# Redesigning a nanobody against a CopY family regulator

The target was a CopY family transcriptional regulator from Lewinellaceae, possibly a single domain of it.

Target sequence: MEIPDPHQLSRRERQIMDLFFQHGELSAQAVQEQLPDAPGYATVRSLLRILEEKGHLSHSKSGRQFIYRPVAGVEKVKHQRLNHLLRTFFGGSISEAVAAFIQDPDNDLRPEELEELDKIIREARDK

Starting nanobody: DVQLVESGGGLVQPGGSLRLSCAASESLSSDDDMAWYRQGPGEQRELVAVIEGNGDTYYADSVKGRFTISRDNAKNMVYLLMSNLRPEDTAVYYCNRDGDSPWGQGTQVTVSS

The two are predicted to dock like this:
């Protein structure tokens, strides 16, 4: 599944999808509560219907309300977006991307994050 | 469910204006939320404007400042006044109640120089 082209999602639709990738399942009320400068509830419901028609969301019922979730799994979307970032800006090189992140003085990795990164690299080598 | 019929579409030059109409088959409640959507050639349907029962309005960024949604409950009508039309506004336009009524046939708007 490809990440949608920005021209195919409006600004509000993109904001809503980002909430779903951050939070997983949300009701329309929860979406309204978390959108910046949220529009009215009916507008949120209309946008969710459109996103479902476009194939980005699905829903189930919980009592009287719909609970929505992304159709594409979060892990699949993460892989697609990471690969795109690497190809576009870093020549397909993960080491170049990590170096750029670490060299930015505003990025301050906590010691526990550094240990987790080291563990991940060691495990990749032992495969 | 209320039956909704869109009309008022047509061929117009860039910069022109059109008013679309949405006729409801039964009285609209003050609580009904009405909306206009559109679907351009080869594109998926998108939300254009909403008028809520309390009168609050919403517009997609692509049409804000150019389109106006309004309603006349006495006539069971909802309108979309479109001004300063651009070729990218070319689409079939649909109205809908509460975001969940069945889609009608829509009304075609074509903006072409």
């Amino acid at each position: 599944m490809e990440i949608p082209d920005p021209h195919q999602l409006s600004r509000r639709e993109r904001q809503i999808m980002d909430l779903f990738f951050q939070h997983g399942e949300l009701s329309a009320q929860a979406v309204q509560e978390q959108l910046p400068d949220a529009p009215g509830y009916a507008t949120v419901r209309s946008l969710l219907r459109i996103l479902e028609e476009k194939g980005h969301l699905s829903h189930s019922k919980s009592g009287r309300q719909f609970i929505y979730r992304p159709v594409a799994g979060v892990e699949k979307v993460k892989h697609q977006r990471l690969n795109h970032l690497l190809r576009t800006f870093f020549g397909g090189s993960i080491s170049e991307a990590v170096a750029a992140f670490i060299q930015d003085p505003d990025n301050d990795l906590r010691p526990e994050e550094l240990e987790e990164l080291d563990k991940i690299i060691r495990e990749a080598r032992d495969k | 469910d209320v039956q909704l019929v869109e009309s008022g579409g047509g061929l117009v030059q860039p910069g022109g204006s059109l008013r679309l109409s949405c006729a409801a088959s039964e009285s609209l409640s003050s609580d009904d939320d009405m909306a206009w959507y559109r679907q351009g050639p080869g594109e998926q349907r998108e939300l254009v404007a909403v008028i809520e029962g309390n009168g609050d309005t919403y517009y997609a960024d692509s049409v804000k400042g150019r389109f106006t949604i309004s309603r006349d409950n006495a006539k069971n009508m909802v309108y979309l006044l479109m001004s300063n039309l651009r070729p990218e506004d070319t689409a079939v336009y649909y109205c809908n109640r509460d975001g969940d009524s069945p889609w009608g046939q829509g009304t075609q708007v074509t903006v072409s120089s």

Residues are numbered sequentially along each chain, without an antibody numbering scheme. All structures and changes in binding described here came from computation, not experiment.

The nanobody lay mainly along the target's helix from Y41 to K54. Its CDR1 and CDR2 met target G40, A42, T43 and R12, while CDR3 hydrogen-bonded to target R45 and R49. Framework residues covered target S46, L47, I50, E53 and K54, and formed a salt bridge with R11.

Every swap below was in the binder. Each variant was compared with the parent sequence, meaning the best design up to that point.

## D33R and Y58R

Scoring D33R with Y58R suggested far poorer binding. In the parent, D33 in CDR1 rested on target A42, and Y58 in CDR2 lay against target R12 and T43. The variant had no reliable pose, perhaps because it brought two positive charges to an arginine-rich surface.

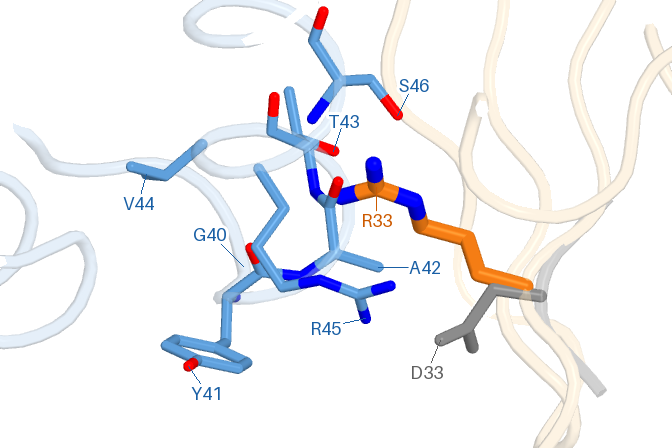
D33R overlaid on the parent's pose near target A42 and R45, with the old side chain gray, the new one orange and target residues blue. In every panel, a dashed line is a polar contact in that particular model; some don't hold up in repeat predictions, and the text doesn't count them.

## D33G and V50I

Carrying D33G and V50I, the nanobody was probably a weaker binder than its parent. Glycine removed the side chain touching target A42, and isoleucine added bulk where V50 in CDR2 met target T43. With the pose uncertain, neither swap could be singled out.

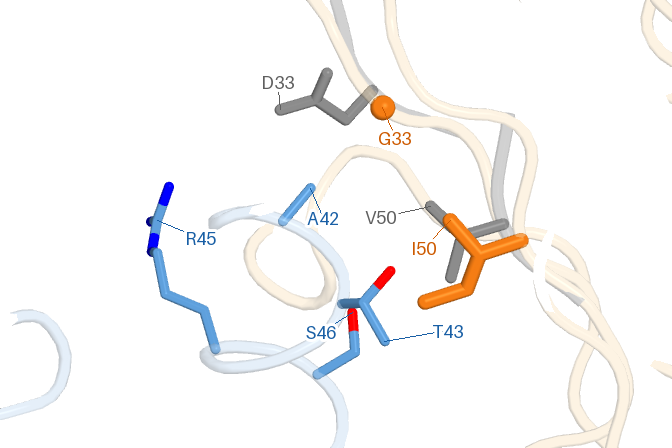
V50I and D33G beside target A42, T43, R45 and S46.

## Y58L and D98L

With Y58L and D98L in place, the parent was expected to remain the better binder. Leucine could not offer tyrosine's flat face to target R12. In CDR3, D98 had bonded through its backbone to target R45, and losing its charge may also have mattered. No dependable pose emerged.

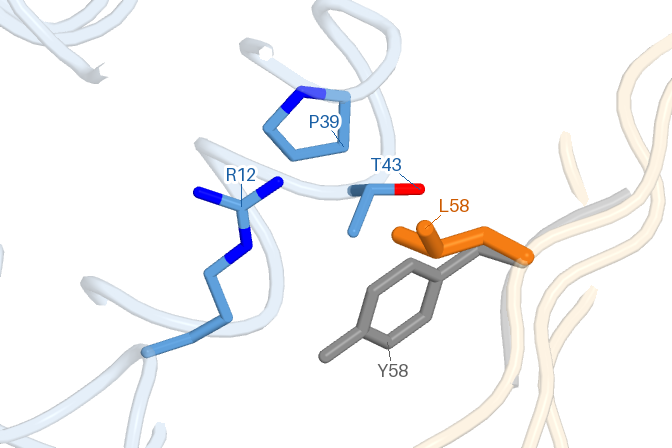
Y58L overlaid on the parent's pose near target R12, P39 and T43.

## E52L and Y58H

E52L with Y58H amounted to a large predicted downgrade to binding, and left the placement unresolved. E52 in CDR2 had touched target G40 and A42 at the start of the helix, where an acid often suits exposed backbone amides. Leucine lacked that chemistry, while histidine offered target R12 a smaller, more polar ring.

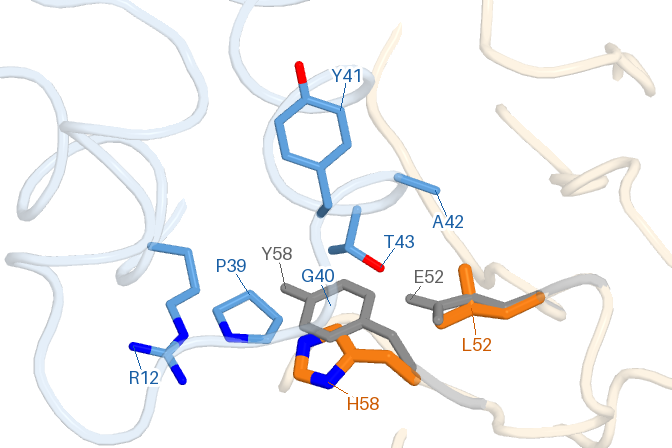
Y58H and E52L overlaid on the parent's pose near target R12, G40, A42 and T43.

## Y58A and D100L

The assessment of Y58A with D100L pointed to much poorer binding. D100 in CDR3 had only grazed target R49, so stripping the ring from target R12 and T43 seemed the likelier cause, although no trustworthy pose was available to check this.

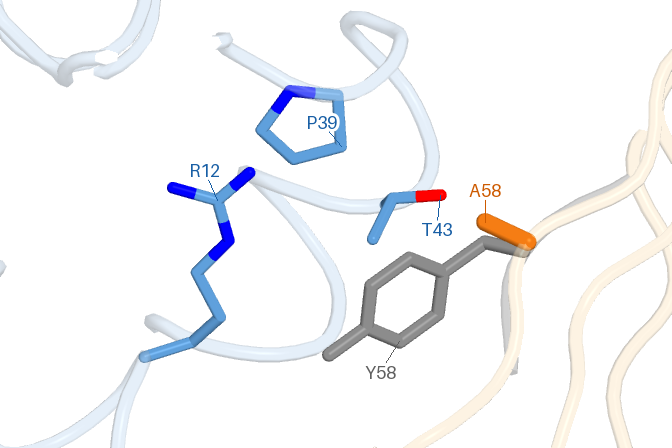
Y58A overlaid on the parent's pose near target R12, P39 and T43.

## V50T, E52L and G99A

Bearing V50T, E52L and G99A, the nanobody was probably a far weaker binder, and it could not be placed reliably. The swaps added a hydroxyl beside target T43, removed the acid near target G40 and A42, and added a methyl where G99 in CDR3 bonded through its backbone to target R49. Their effects could not be separated.

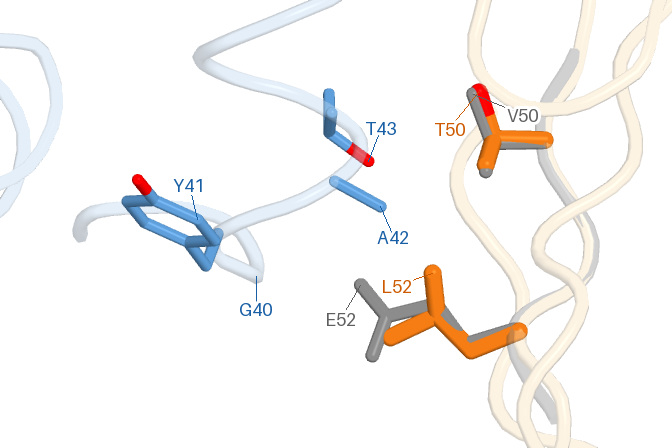
E52L and V50T overlaid on the parent's pose near target G40, A42 and T43.

## Y58S and D98Y

Once Y58S and D98Y were made, the parent was predicted to bind much better than the variant. Serine was probably too small to cover target R12 and T43, and tyrosine replaced an acid near target R45 with a bulky ring. The new contacts were uncertain.

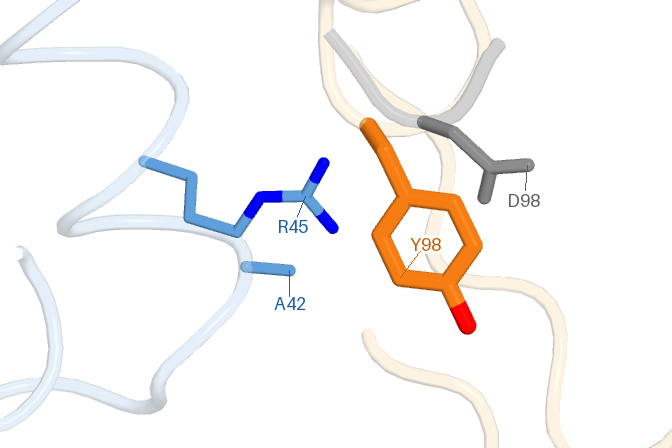
D98Y beside target A42 and R45.

## Y58L, N96L and D100P

Y58L, N96L and D100P together were a steep downgrade to modelled binding, with no settled pose. Besides losing the ring against target R12, the variant gave up the hydrogen bond from N96 in CDR3 to target R49. Proline may also have constrained that loop unhelpfully.

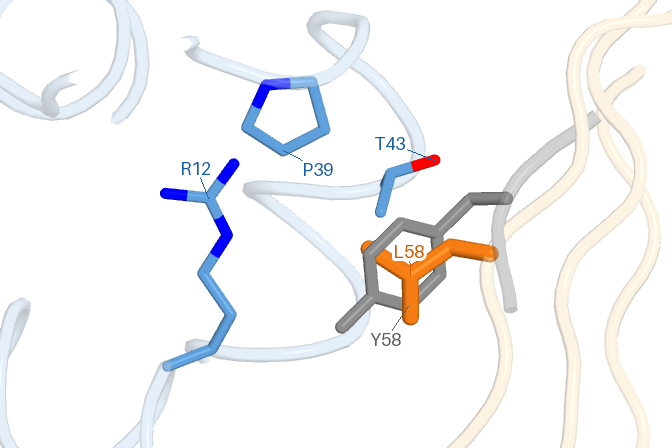
Y58L beside target R12, P39 and T43.

## Y58I and S101D

Evaluating Y58I with S101D suggested far poorer binding. S101 in CDR3 had engaged target R49 through its backbone. An acid near that arginine was chemically plausible, but it came with a branched side chain replacing the ring on target R12, and no convincing pose resulted.

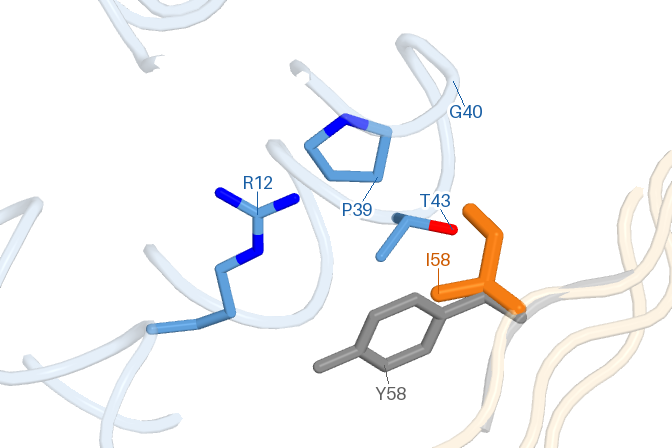
Y58I overlaid on the parent's pose near target R12, P39 and T43.

## E52V and D98E

With E52V and D98E, the nanobody was likely a much weaker binder, and its position was uncertain. D98E kept the charge near target R45, whereas E52V removed the acid beside target G40 and A42. The latter was the more drastic change and so the more natural suspect.

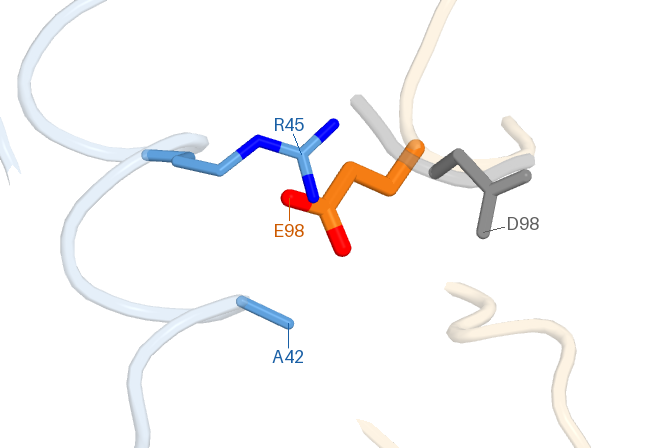
D98E overlaid on the parent's pose near target A42 and R45.

## Y58R and G99I

Against Y58R and G99I, the parent was expected to stay far ahead as a binder. R58 would have faced the like charge of target R12. Without a reliable pose, the result said little about isoleucine near target R49.

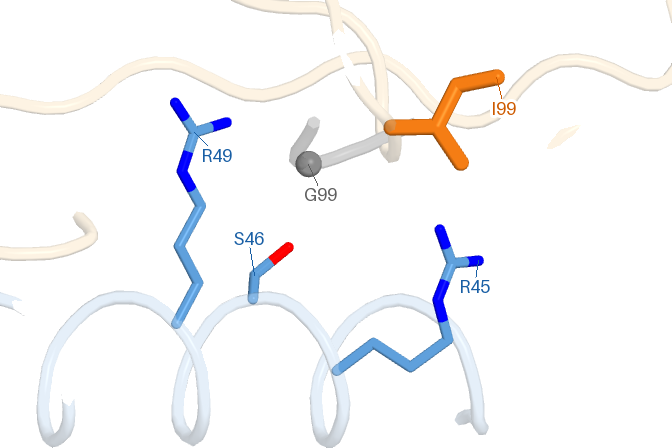
G99I overlaid on the parent's pose near target R45, S46 and R49.

## D33W, Y58H and S101D

The combination of D33W, Y58H and S101D was a large predicted setback for binding. Tryptophan may have crowded target A42, while the other swaps shrank the ring on target R12 and added charge near target R49. No firm pose distinguished these possibilities.

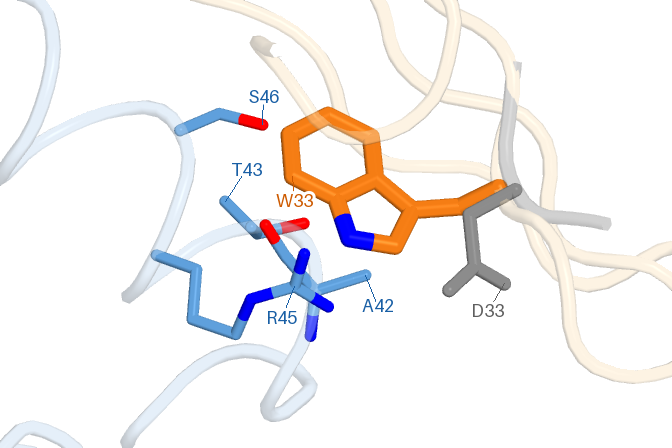
D33W overlaid on the parent's pose near target A42, T43, R45 and S46.

## Y58G and D100E

Scoring Y58G with D100E indicated much poorer binding, without a credible pose. Lengthening the acid that skimmed target R49 was a mild change. Glycine, however, left no side chain to cover target R12 and T43, which probably mattered more.

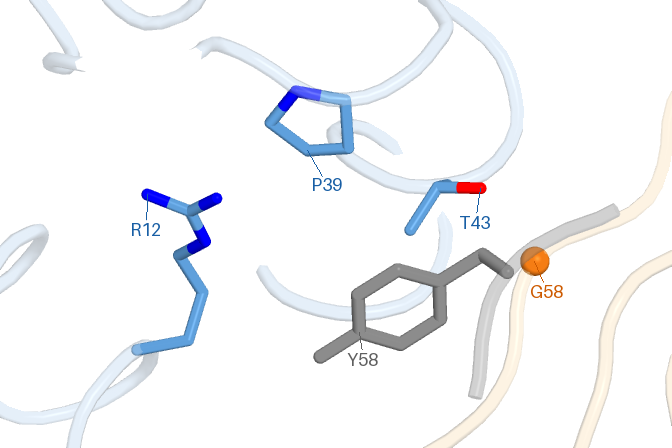
Y58G beside target R12, P39 and T43.

## D33E and G99N

Carrying D33E and G99N, the nanobody was probably about as good a binder as its parent. E33 still touched target A42 and reached a salt bridge with target R45. N99 kept the backbone bond to target R49, lay against R45, S46 and R49, and added hydrogen bonds to R49 and the R45 backbone. Binder E52 also gained bonds to the backbone of target A42 and T43.

These additions brought no clear predicted gain, possibly because polar groups must shed water to pair up. The parent sequence was retained.

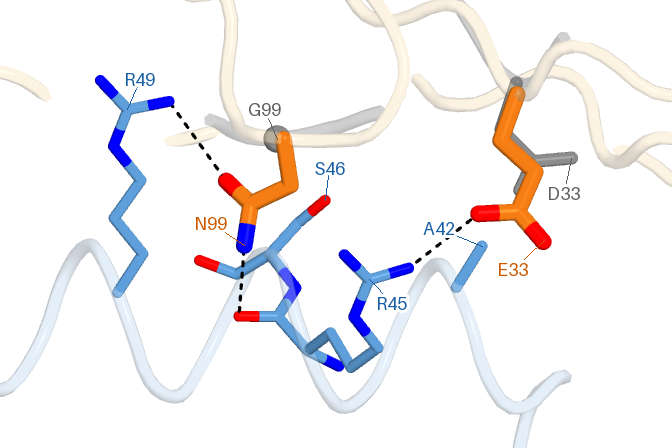
G99N and D33E beside target A42, R45, S46 and R49.

## N96L and G99V

With N96L and G99V, the parent was predicted to be far outperformed as a binder. V99 preserved the backbone bond to target R49 and nestled against target R45, S46 and R49. L96 lost its hydrogen bond and only brushed R49. Binder D100 gained a salt bridge with target R45, while D98 lost its backbone bond to it.

Valine plausibly filled space that glycine had left empty, meeting the nonpolar stems of the arginines at less cost in desolvation than asparagine. The swaps were not separated, however, and both entered the new parent sequence.

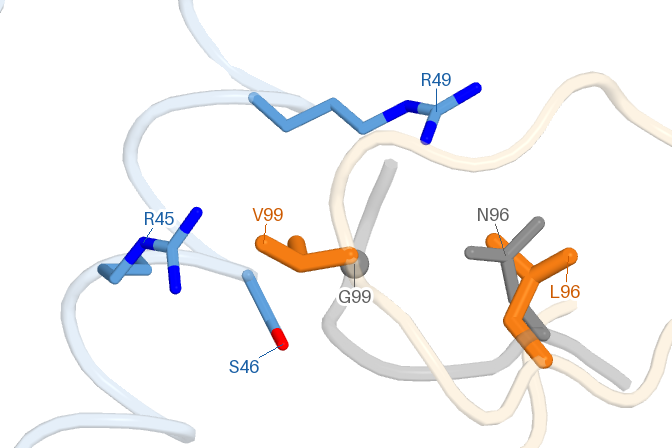
G99V and N96L beside target R45, S46 and R49.

## Y58G and D98F

Y58G with D98F was a severe downgrade to predicted binding. D98 now made only slight contact with target R49, and phenylalanine there came with the loss of the ring on target R12 and T43. The pose became unreliable, suggesting that the revised CDR3 could not compensate.

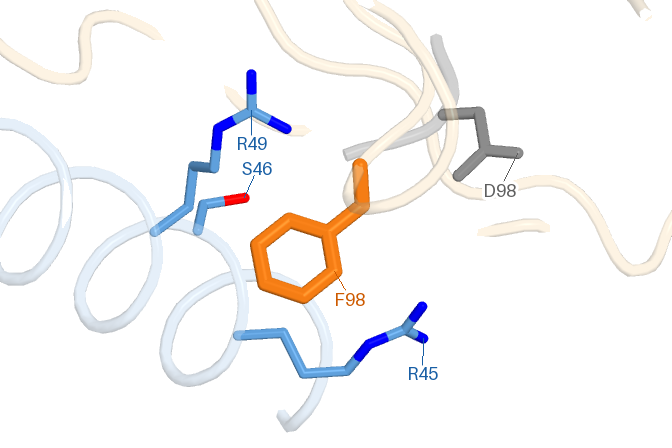
D98F beside target R45, S46 and R49.

## D33S, Y58F and S101G

The assessment of D33S, Y58F and S101G suggested better binding. F58 still lay against target R12 and T43, so that contact did not need tyrosine's hydroxyl. G101 kept the backbone bond to target R49, and S33 drew back to a light touch on target A42. Binder E52 gained a bond to the A42 backbone, perhaps helped by losing a neighbouring negative charge. No single swap could be credited, and all three were carried forward.

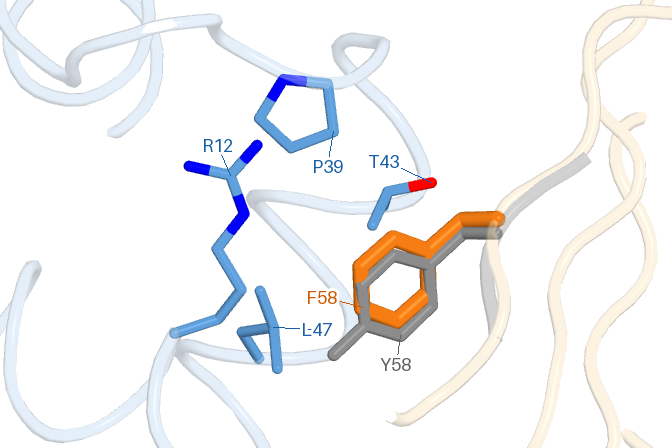
Y58F beside target R12, P39, T43 and L47.

## D98N and D100E

Bearing D98N and D100E, the nanobody was probably a stronger binder than its parent. D98 had only skimmed target R45, but N98 restored the backbone hydrogen bond. E100 maintained the salt bridge to the same arginine, and binder V99 gained packing against target A42 and R49. One longer acid may have let the loop settle better than two short ones. This variant became the parent sequence.

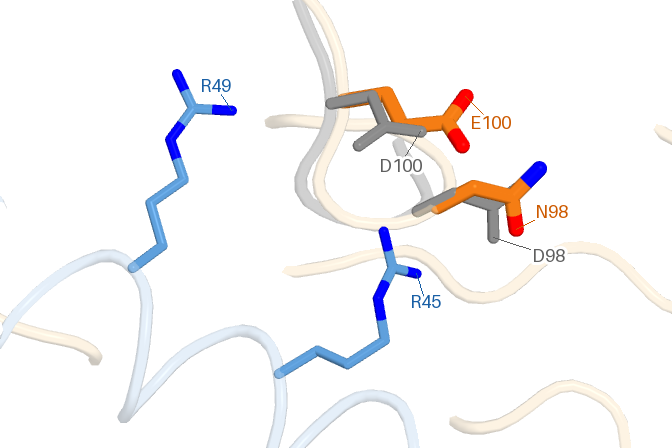
D100E and D98N beside target R45 and R49.

## S33V, A35M and F58V

After S33V, A35M and F58V, the parent was expected to be much the better binder. S33 and A35 in CDR1 had lightly touched target A42 and S46, respectively, and larger side chains may have crowded the helix. Valine also removed the ring from target R12 and T43. The variant had no dependable pose and was set aside.

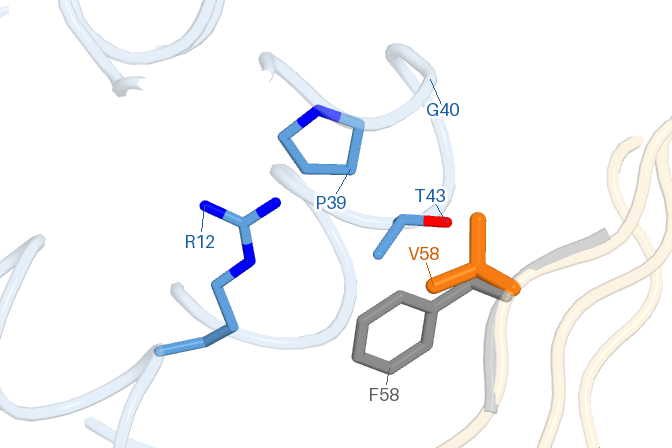
F58V overlaid on the parent's pose near target R12, P39 and T43.

## The resulting design

The best design carried D33S, Y58F, N96L, D98N, G99V, D100E and S101G. It was predicted to bind far better than the starting nanobody, with a confidently modelled interface.

Final sequence: DVQLVESGGGLVQPGGSLRLSCAASESLSSDDSMAWYRQGPGEQRELVAVIEGNGDTFYADSVKGRFTISRDNAKNMVYLLMSNLRPEDTAVYYCLRNVEGPWGQGTQVTVSS

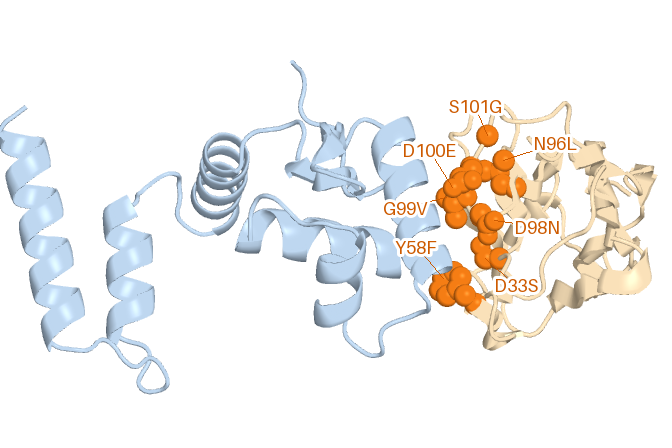
The final complex, with the target pale blue, the binder pale orange and side chains that differ from the start as orange spheres.

## What this target wants from a binder

In CDR3, the predictions favored a compact hydrophobic residue at binder position 99, set against target A42, R45, S46 and R49, with leucine at 96 beside R49. Those two arginines were also held by backbone bonds from binder positions 98, 99 and 101, and by an acid at 100 paired with R45.

In CDR2, they favored phenylalanine or tyrosine at 58 against target R12 and T43, valine at 50, and glutamate at 52 bonding to the start of the helix. Small, polar serine suited CDR1 position 33.

The framework contacts were never varied, so their importance was untested. Binder Y37, R45 and L47 covered target S46, L47 and I50, binder R45 and W103 engaged target E53, and binder D61 paired with target R11.

The predictions argued against losing the six-membered ring at 58 or making 52 hydrophobic, and more tentatively against added positive charge or large side chains at 33 and 98. Because every variant combined swaps, these were recurring associations rather than isolated effects.